User: The target is a cytosolic fatty-acid binding proteins domain-containing protein, possibly one domain of it: MTIKLRAHHLLCMLTYIGKGYSVAFTENYDRIIARIAAGEDILIQEGPDDVCQPLLGDSDPHCFRDSVVERDAKAAADVGLLLGKTIQAGDVLTLDGETVARFRGAFGQGTTRTACAGCEWFDLCSTISKADYADTRLQLPSL

The starting minibinder is: RELTYADVKRIARRTSLHAHRFDGASASLYVDDDGELVMRFENFKSEQQMNMAMENLYIQLQILLRMEENQ

Co-folded model of the target and the binder:
């Protein structure tokens, strides 16, 4: 199976501690994180992704807002610069512990956080990063 | 472990804590010039917004307390 992610979720998952919009949202996200940690491929896509799925039944789903679409573009650009390659819909990624650590290092320096401006979780994610990502659900071995 | 008043005051004196929402509501926790612990709420429209901001700040406090204990 391939996990479908929109680009800004490549960044949000780095600080995910099991908190979110609802129990259904966090239960789904926990399952997705476990699949990523097991080495499952990630397909980058536009629009709502597998993380968004429990939100799609809402009357005004957060994941369709123009501001969220703009965050995807910013995240793809920032991650692309970090990796030295273009990140776009249709790309397939697999994450290992070294790559996640590299993403977290850049996230802690603020260089990949263009997409985080205006996010209601900005300060919490900053605090999690300062605590060296303790309690985060995405945990991969260093080797 | 449970946060105490002394824990919260010590942490907030070292750094102000913030919880901002997309709609402009915000909460902050800090120690003022008189040494008093202050929690400030701005532009909240509902108890739900306030509760979410308080949970956000509480989680940040727990993280920072654990960080201190691991030094």
């Amino acid at each position: 199976m391939t996990i479908k992610l929109r680009a800004h979720h490549l960044l949000c998952m780095l600080t995910y501690i099991g908190k979110g919009y609802s129990v259904a949202f966090t239960e789904n996200y926990d399952r997705i994180i476990a699949r990523i940690a097991a080495g499952e491929d990630i397909l980058i896509q536009e629009g709502p992704d597998d993380v968004c799925q429990p939100l799609l039944g809402d009357s005004d789903p957060h994941c369709f807002r123009d501001s969220v679409v703009e965050r995807d573009a910013k995240a793809a650009a920032d991650v692309g610069l970090l990796l030295g390659k273009t990140i776009q819909a249709g790309d397939v990624l697999t994450l290992d512990g070294e790559t996640v650590a590299r993403f977290r290092g850049a996230f802690g320096q603020g260089t990949t956080r263009t997409a985080c401006a205006g996010c209601e979780w900005f300060d919490l994610c900053s605090t999690i990063s300062k605590a060296d990502y303790a309690d985060t659900r995405l945990q991969l071995p260093s080797l | 472990r449970e946060l105490t008043y002394a824990d919260v005051k010590r942490i907030a004196r070292r750094t102000s804590l913030h919880a901002h929402r997309f709609d402009g509501a915000s909460a902050s926790l800090y120690v003022d010039d008189d040494g008093e612990l202050v929690m400030r709420f701005e532009n909240f429209k509902s108890e739900q917004q306030m509760n979410m901001a308080m949970e956000n700040l509480y989680i940040q406090l727990q993280i920072l307390l654990r960080m201190e204990e691991n030094q």

How does it sit?

Expert: The binder's helix 2 lays I59, Q60, I63, L64 and M67 along the target's L124, T127, K130 and A131. Binder R21, E55 and R66 form salt bridges with target E120, K19 and D135, respectively. All structures and binding effects here are predictions and may be mistaken.

User: What happens with binder edits R21L, N56L, Q60A and M67P?

Expert: R21 pairs with target E120, N56 grazes W121, Q60 hydrogen-bonds to T127, and M67 rests on K130 and A131. The predicted loss is large, with no reliable pose. Removing polar contacts and putting proline in a helix may both contribute.

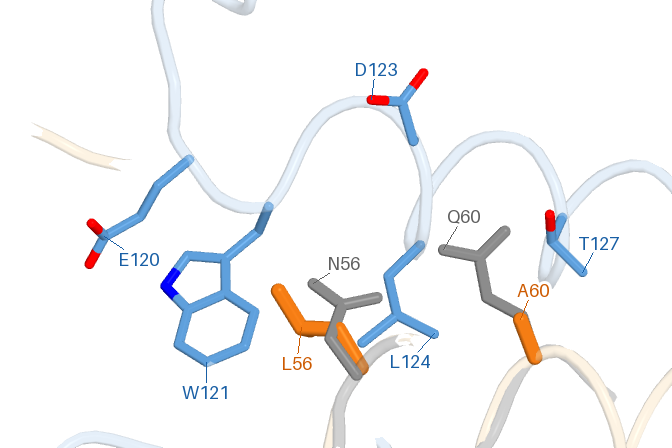
Q60A and N56L overlaid on the parent's pose near target W121, L124 and T127, with old side chains gray, new ones orange and target residues blue. Dashes in these pictures mark polar contacts in a single prediction; the text counts only contacts that most of the models share.

User: What about A12V, A19T, L57F and L64K?

Expert: A19 in strand 1 brushes target D123, L64 meets T127, and the others lack steady contact. This comes out ahead in the prediction and becomes the parent. T19 grazes target E120, while K64 still meets T127. Lysine may suit a partly exposed position, but no edit is isolated.

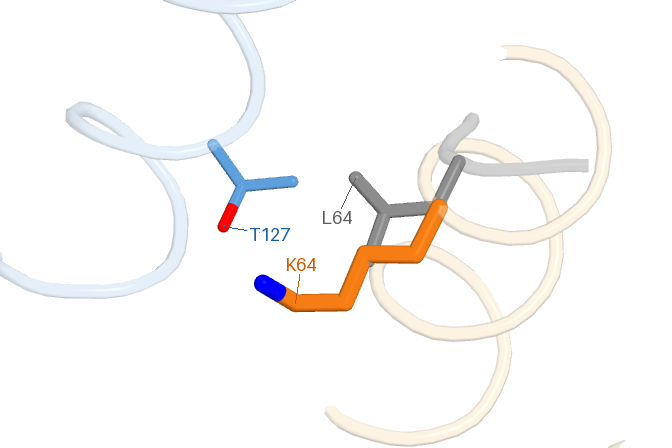
L64K beside target T127.

User: And H20K, I63A and M67F?

Expert: H20 skims target G118 and E120, while I63 and M67 cover T127, K130 and A131. These edits are predicted to impair binding severely, leaving the pose uncertain. Alanine may cover too little, and a rigid ring may fit poorly.

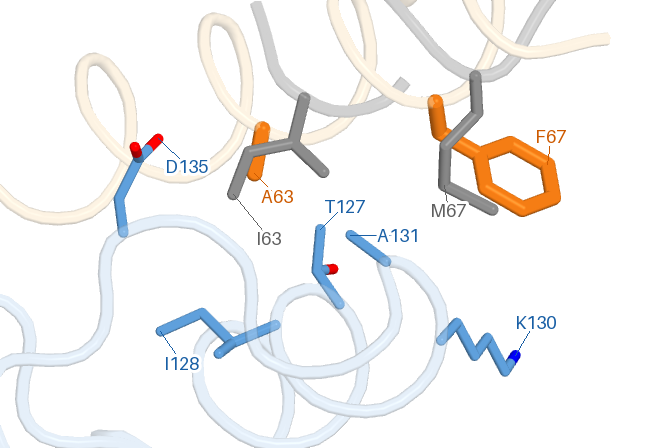
M67F and I63A near target T127, K130 and A131.

User: How about H20N, R21T, F22D and K64N?

Expert: H20 and R21 meet target E120, loop residue F22 leans on R65, and K64 on T127. The variant is predicted to destabilize the complex. N20 hydrogen-bonds to E120 through the backbone, and D22 bonds to target S67 and R71. These apparently cannot offset the lost E120 salt bridge and reduced packing.

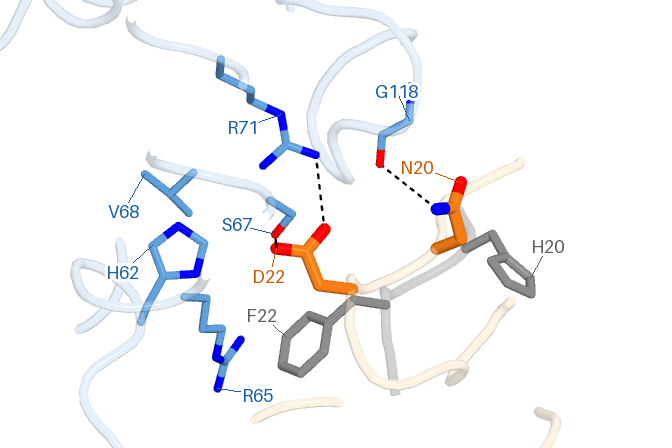
F22D and H20N near target R65, S67 and R71.

User: What do Q48L and I59K do?

Expert: In helix 2, Q48 hydrogen-bonds to target Y21's backbone, and I59 nestles against I17, K19 and L124. The pair falls far behind in the prediction. Leucine cannot make that bond, and K59 loses L124 while bringing positive charge near target K19, probably a poor match.

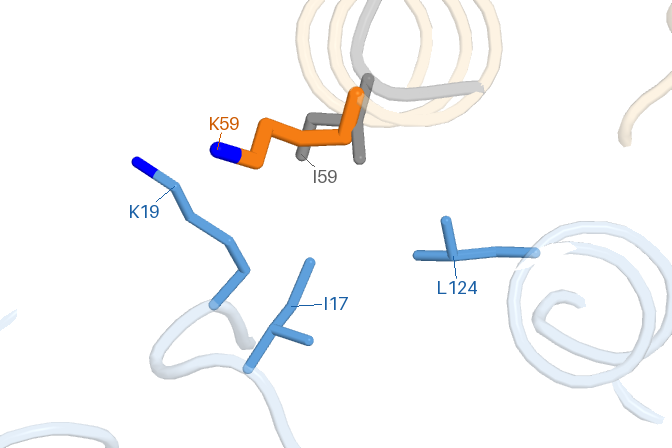
I59K with target I17, K19 and L124.

User: And S16P with F44Y?

Expert: Both are loop positions without steady target contact. They give a predicted gain and join the parent. Neither new residue engages the target, but binder T19 now hydrogen-bonds to E120's backbone and I63 reaches target I128. Proline may stiffen its loop.

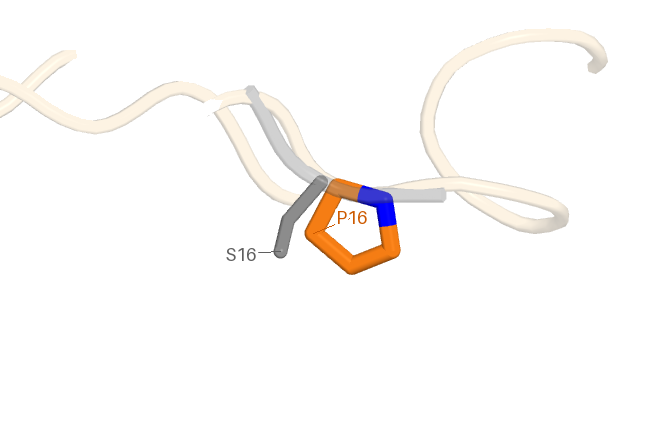
S16P, with no target residue close enough to draw.

User: What about T19S, F22V and I63V?

Expert: T19 bonds to target E120, F22 lies against R65, and I63 covers T127 and I128. A large predicted loss follows. S19 keeps the bond, but V22 only grazes the target and V63 loses I128, suggesting that side-chain bulk matters.

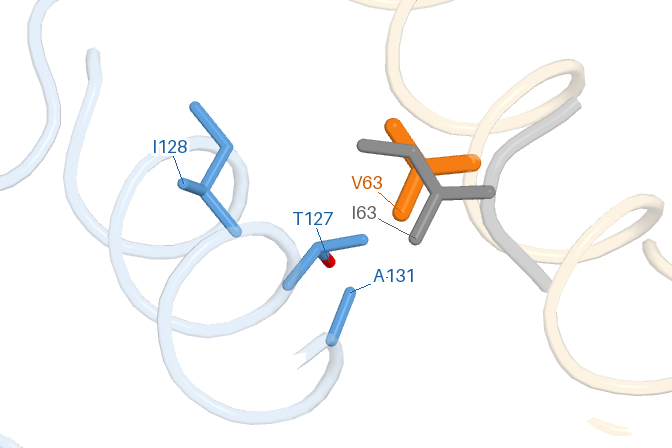
I63V near target T127 and I128.

User: And T19A, I59L and Q60M?

Expert: T19 and Q60 hydrogen-bond to target E120 and T127, and I59 touches I17, K19 and L124. The set is predicted to impair binding greatly. L59 and M60 keep their packing partners, but both hydrogen bonds vanish, as does binder E55's salt bridge. Packing alone seems insufficient.

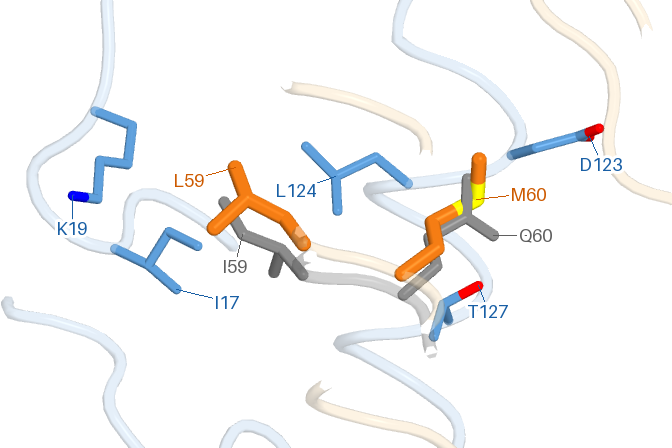
Q60M and I59L by target K19, L124 and T127.

User: How do M52T and N56V fare?

Expert: In helix 2, M52 spans target Y21 and W121, and N56 touches W121 and L124. They come out far behind in the prediction. V56 keeps those partners, but T52 loses Y21, and neighboring contacts disappear. Threonine may be too short, and both β-branched residues may strain the helix.

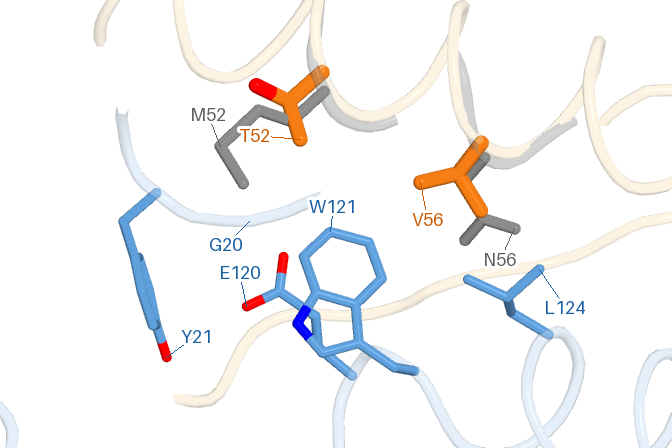
N56V and M52T near target Y21, W121 and L124.

User: What about R21H, Q48A, M52E and M67R?

Expert: R21 engages target E120, Q48 and M52 meet Y21, and M67 covers K130 and A131. The edits are predicted to destabilize the complex sharply, and no dependable pose emerges. Replacing both hydrophobic methionines with charged residues is one plausible cause.

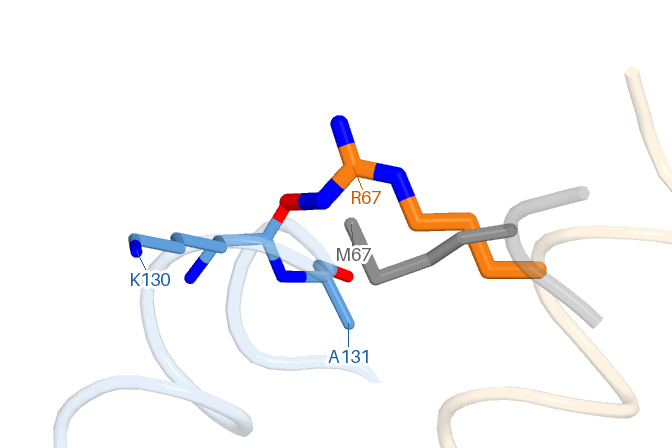
M67R beside target K130 and A131.

User: And G35D, F41I and N43G?

Expert: These sit in strand 3 and a loop, without steady target contact. They are predicted to improve binding and carry forward into the parent. The new residues also stay clear, so contacts don't explain the result.

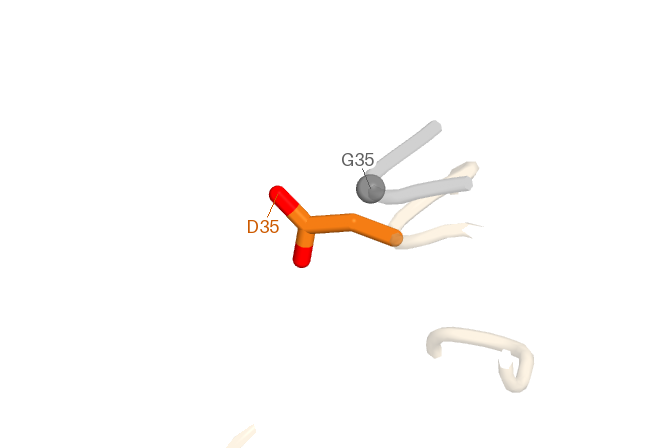
G35D, with no target residue within drawing range.

User: What happens with R21K, N56D and R66P?

Expert: R21 and R66 pair with target E120 and D135, and N56 meets W121 and L124. The prediction shows a large loss. Both salt bridges go, although binder H20 picks up E120. D56 keeps its partners but sets a charge against hydrophobic residues, and proline probably distorts helix 2.

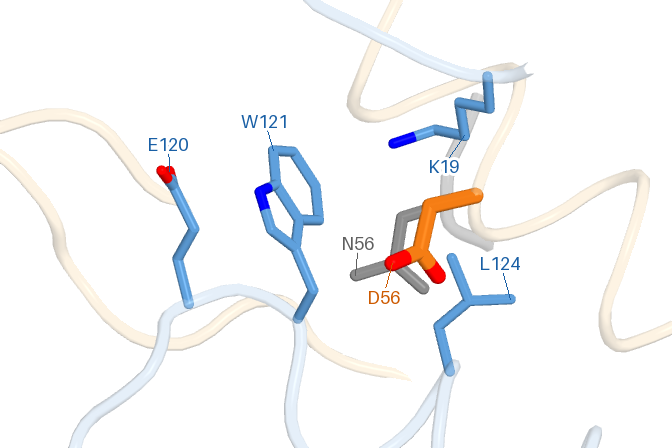
N56D near target W121 and L124.

User: And S46T with Q48K?

Expert: Loop residue S46 has no steady partner, and Q48 bonds to target Y21's backbone. Predicted binding is about unchanged, so the parent stays. K48 keeps that bond, suggesting that another long hydrogen-bond donor can serve.

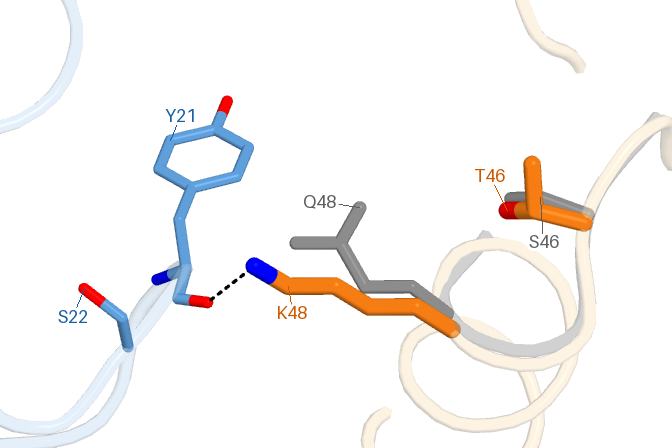
Q48K and S46T near target Y21 and S22.

User: How about R21I, E55M and R66L?

Expert: The old residues form salt bridges with target E120, K19 and D135. Their replacement is predicted to impair binding heavily, with no trustworthy pose. Uncharged side chains cannot form those bridges, which likely helped orient the binder.

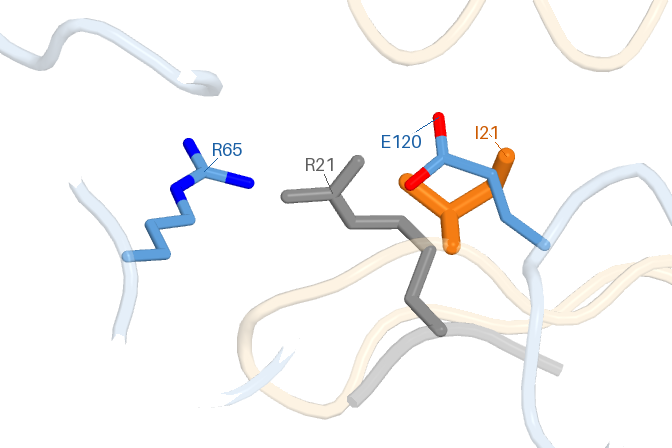
R21I near target R65 and E120.

User: And M52N with R66K?

Expert: M52 covers target G20, Y21 and W121, while R66 pairs with D135. This comes out behind in the prediction. N52 hydrogen-bonds to Y21's backbone but loses W121, and K66 has no steady partner. Lysine may lack arginine's reach and geometry.

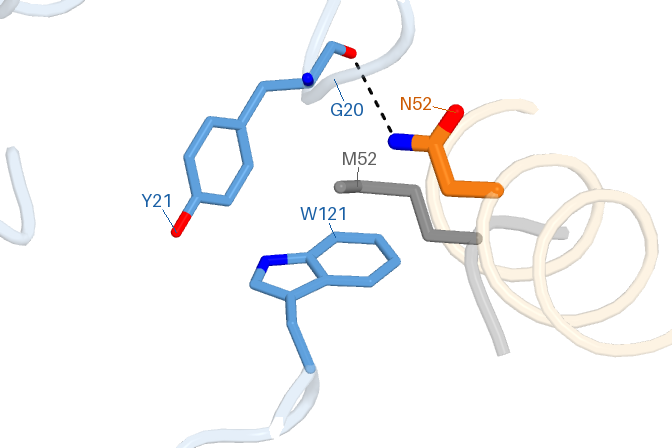
M52N with target G20, Y21 and W121.

User: What about M52T, Q60H, I63S and R66S?

Expert: Along helix 2, M52 meets target Y21 and W121, Q60 and I63 meet T127, and R66 meets D135. The predicted loss is large and the pose unresolved, perhaps because several side chains shrink at once.

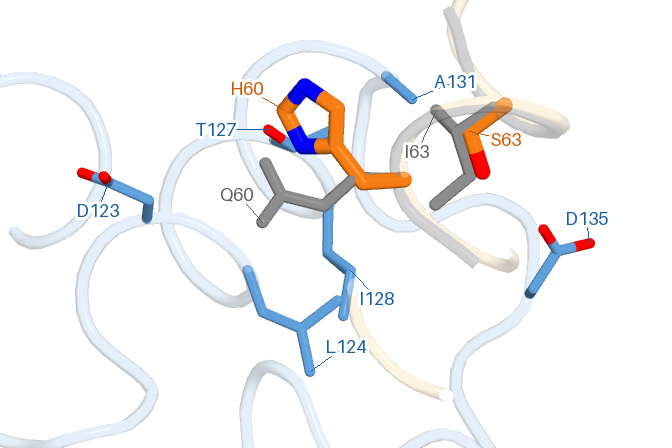
Q60H and I63S overlaid on the parent's pose near target L124, T127 and I128.

User: Which design is best overall?

Expert: The parent from the G35D round, with a confident modelled interface and a large predicted gain over the start. It carries A12V, S16P, A19T, G35D, F41I, N43G, F44Y, L57F and L64K: RELTYADVKRIVRRTPLHTHRFDGASASLYVDDDDELVMRIEGYKSEQQMNMAMENFYIQLQIKLRMEENQ

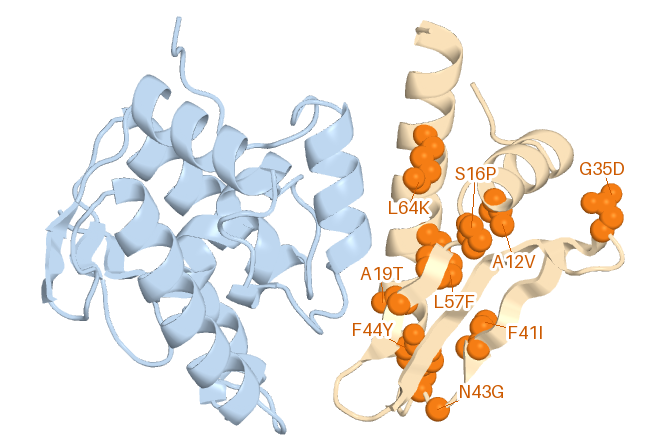
The final complex, with the target pale blue, the binder pale orange and changed side chains as orange spheres.

User: What does this target want?

Expert: The predictions favor hydrophobic binder side chains along helix 2: M52 on target Y21 and W121, I59 on I17 and L124, I63 on T127, and M67 on K130 and A131, with neutral N56 against W121. They favor hydrogen bonds from binder Q60 to target T127, T19 to E120's backbone, and glutamine or lysine at 48 to Y21's backbone. Binder R21, E55 and R66 supply charges opposite target E120, K19 and D135, while F22 packs against target R65.

They disfavor shrinking or charging the hydrophobic positions, proline in helix 2, and replacing either arginine, even with lysine. Edits always come in groups here, so each preference is an inference.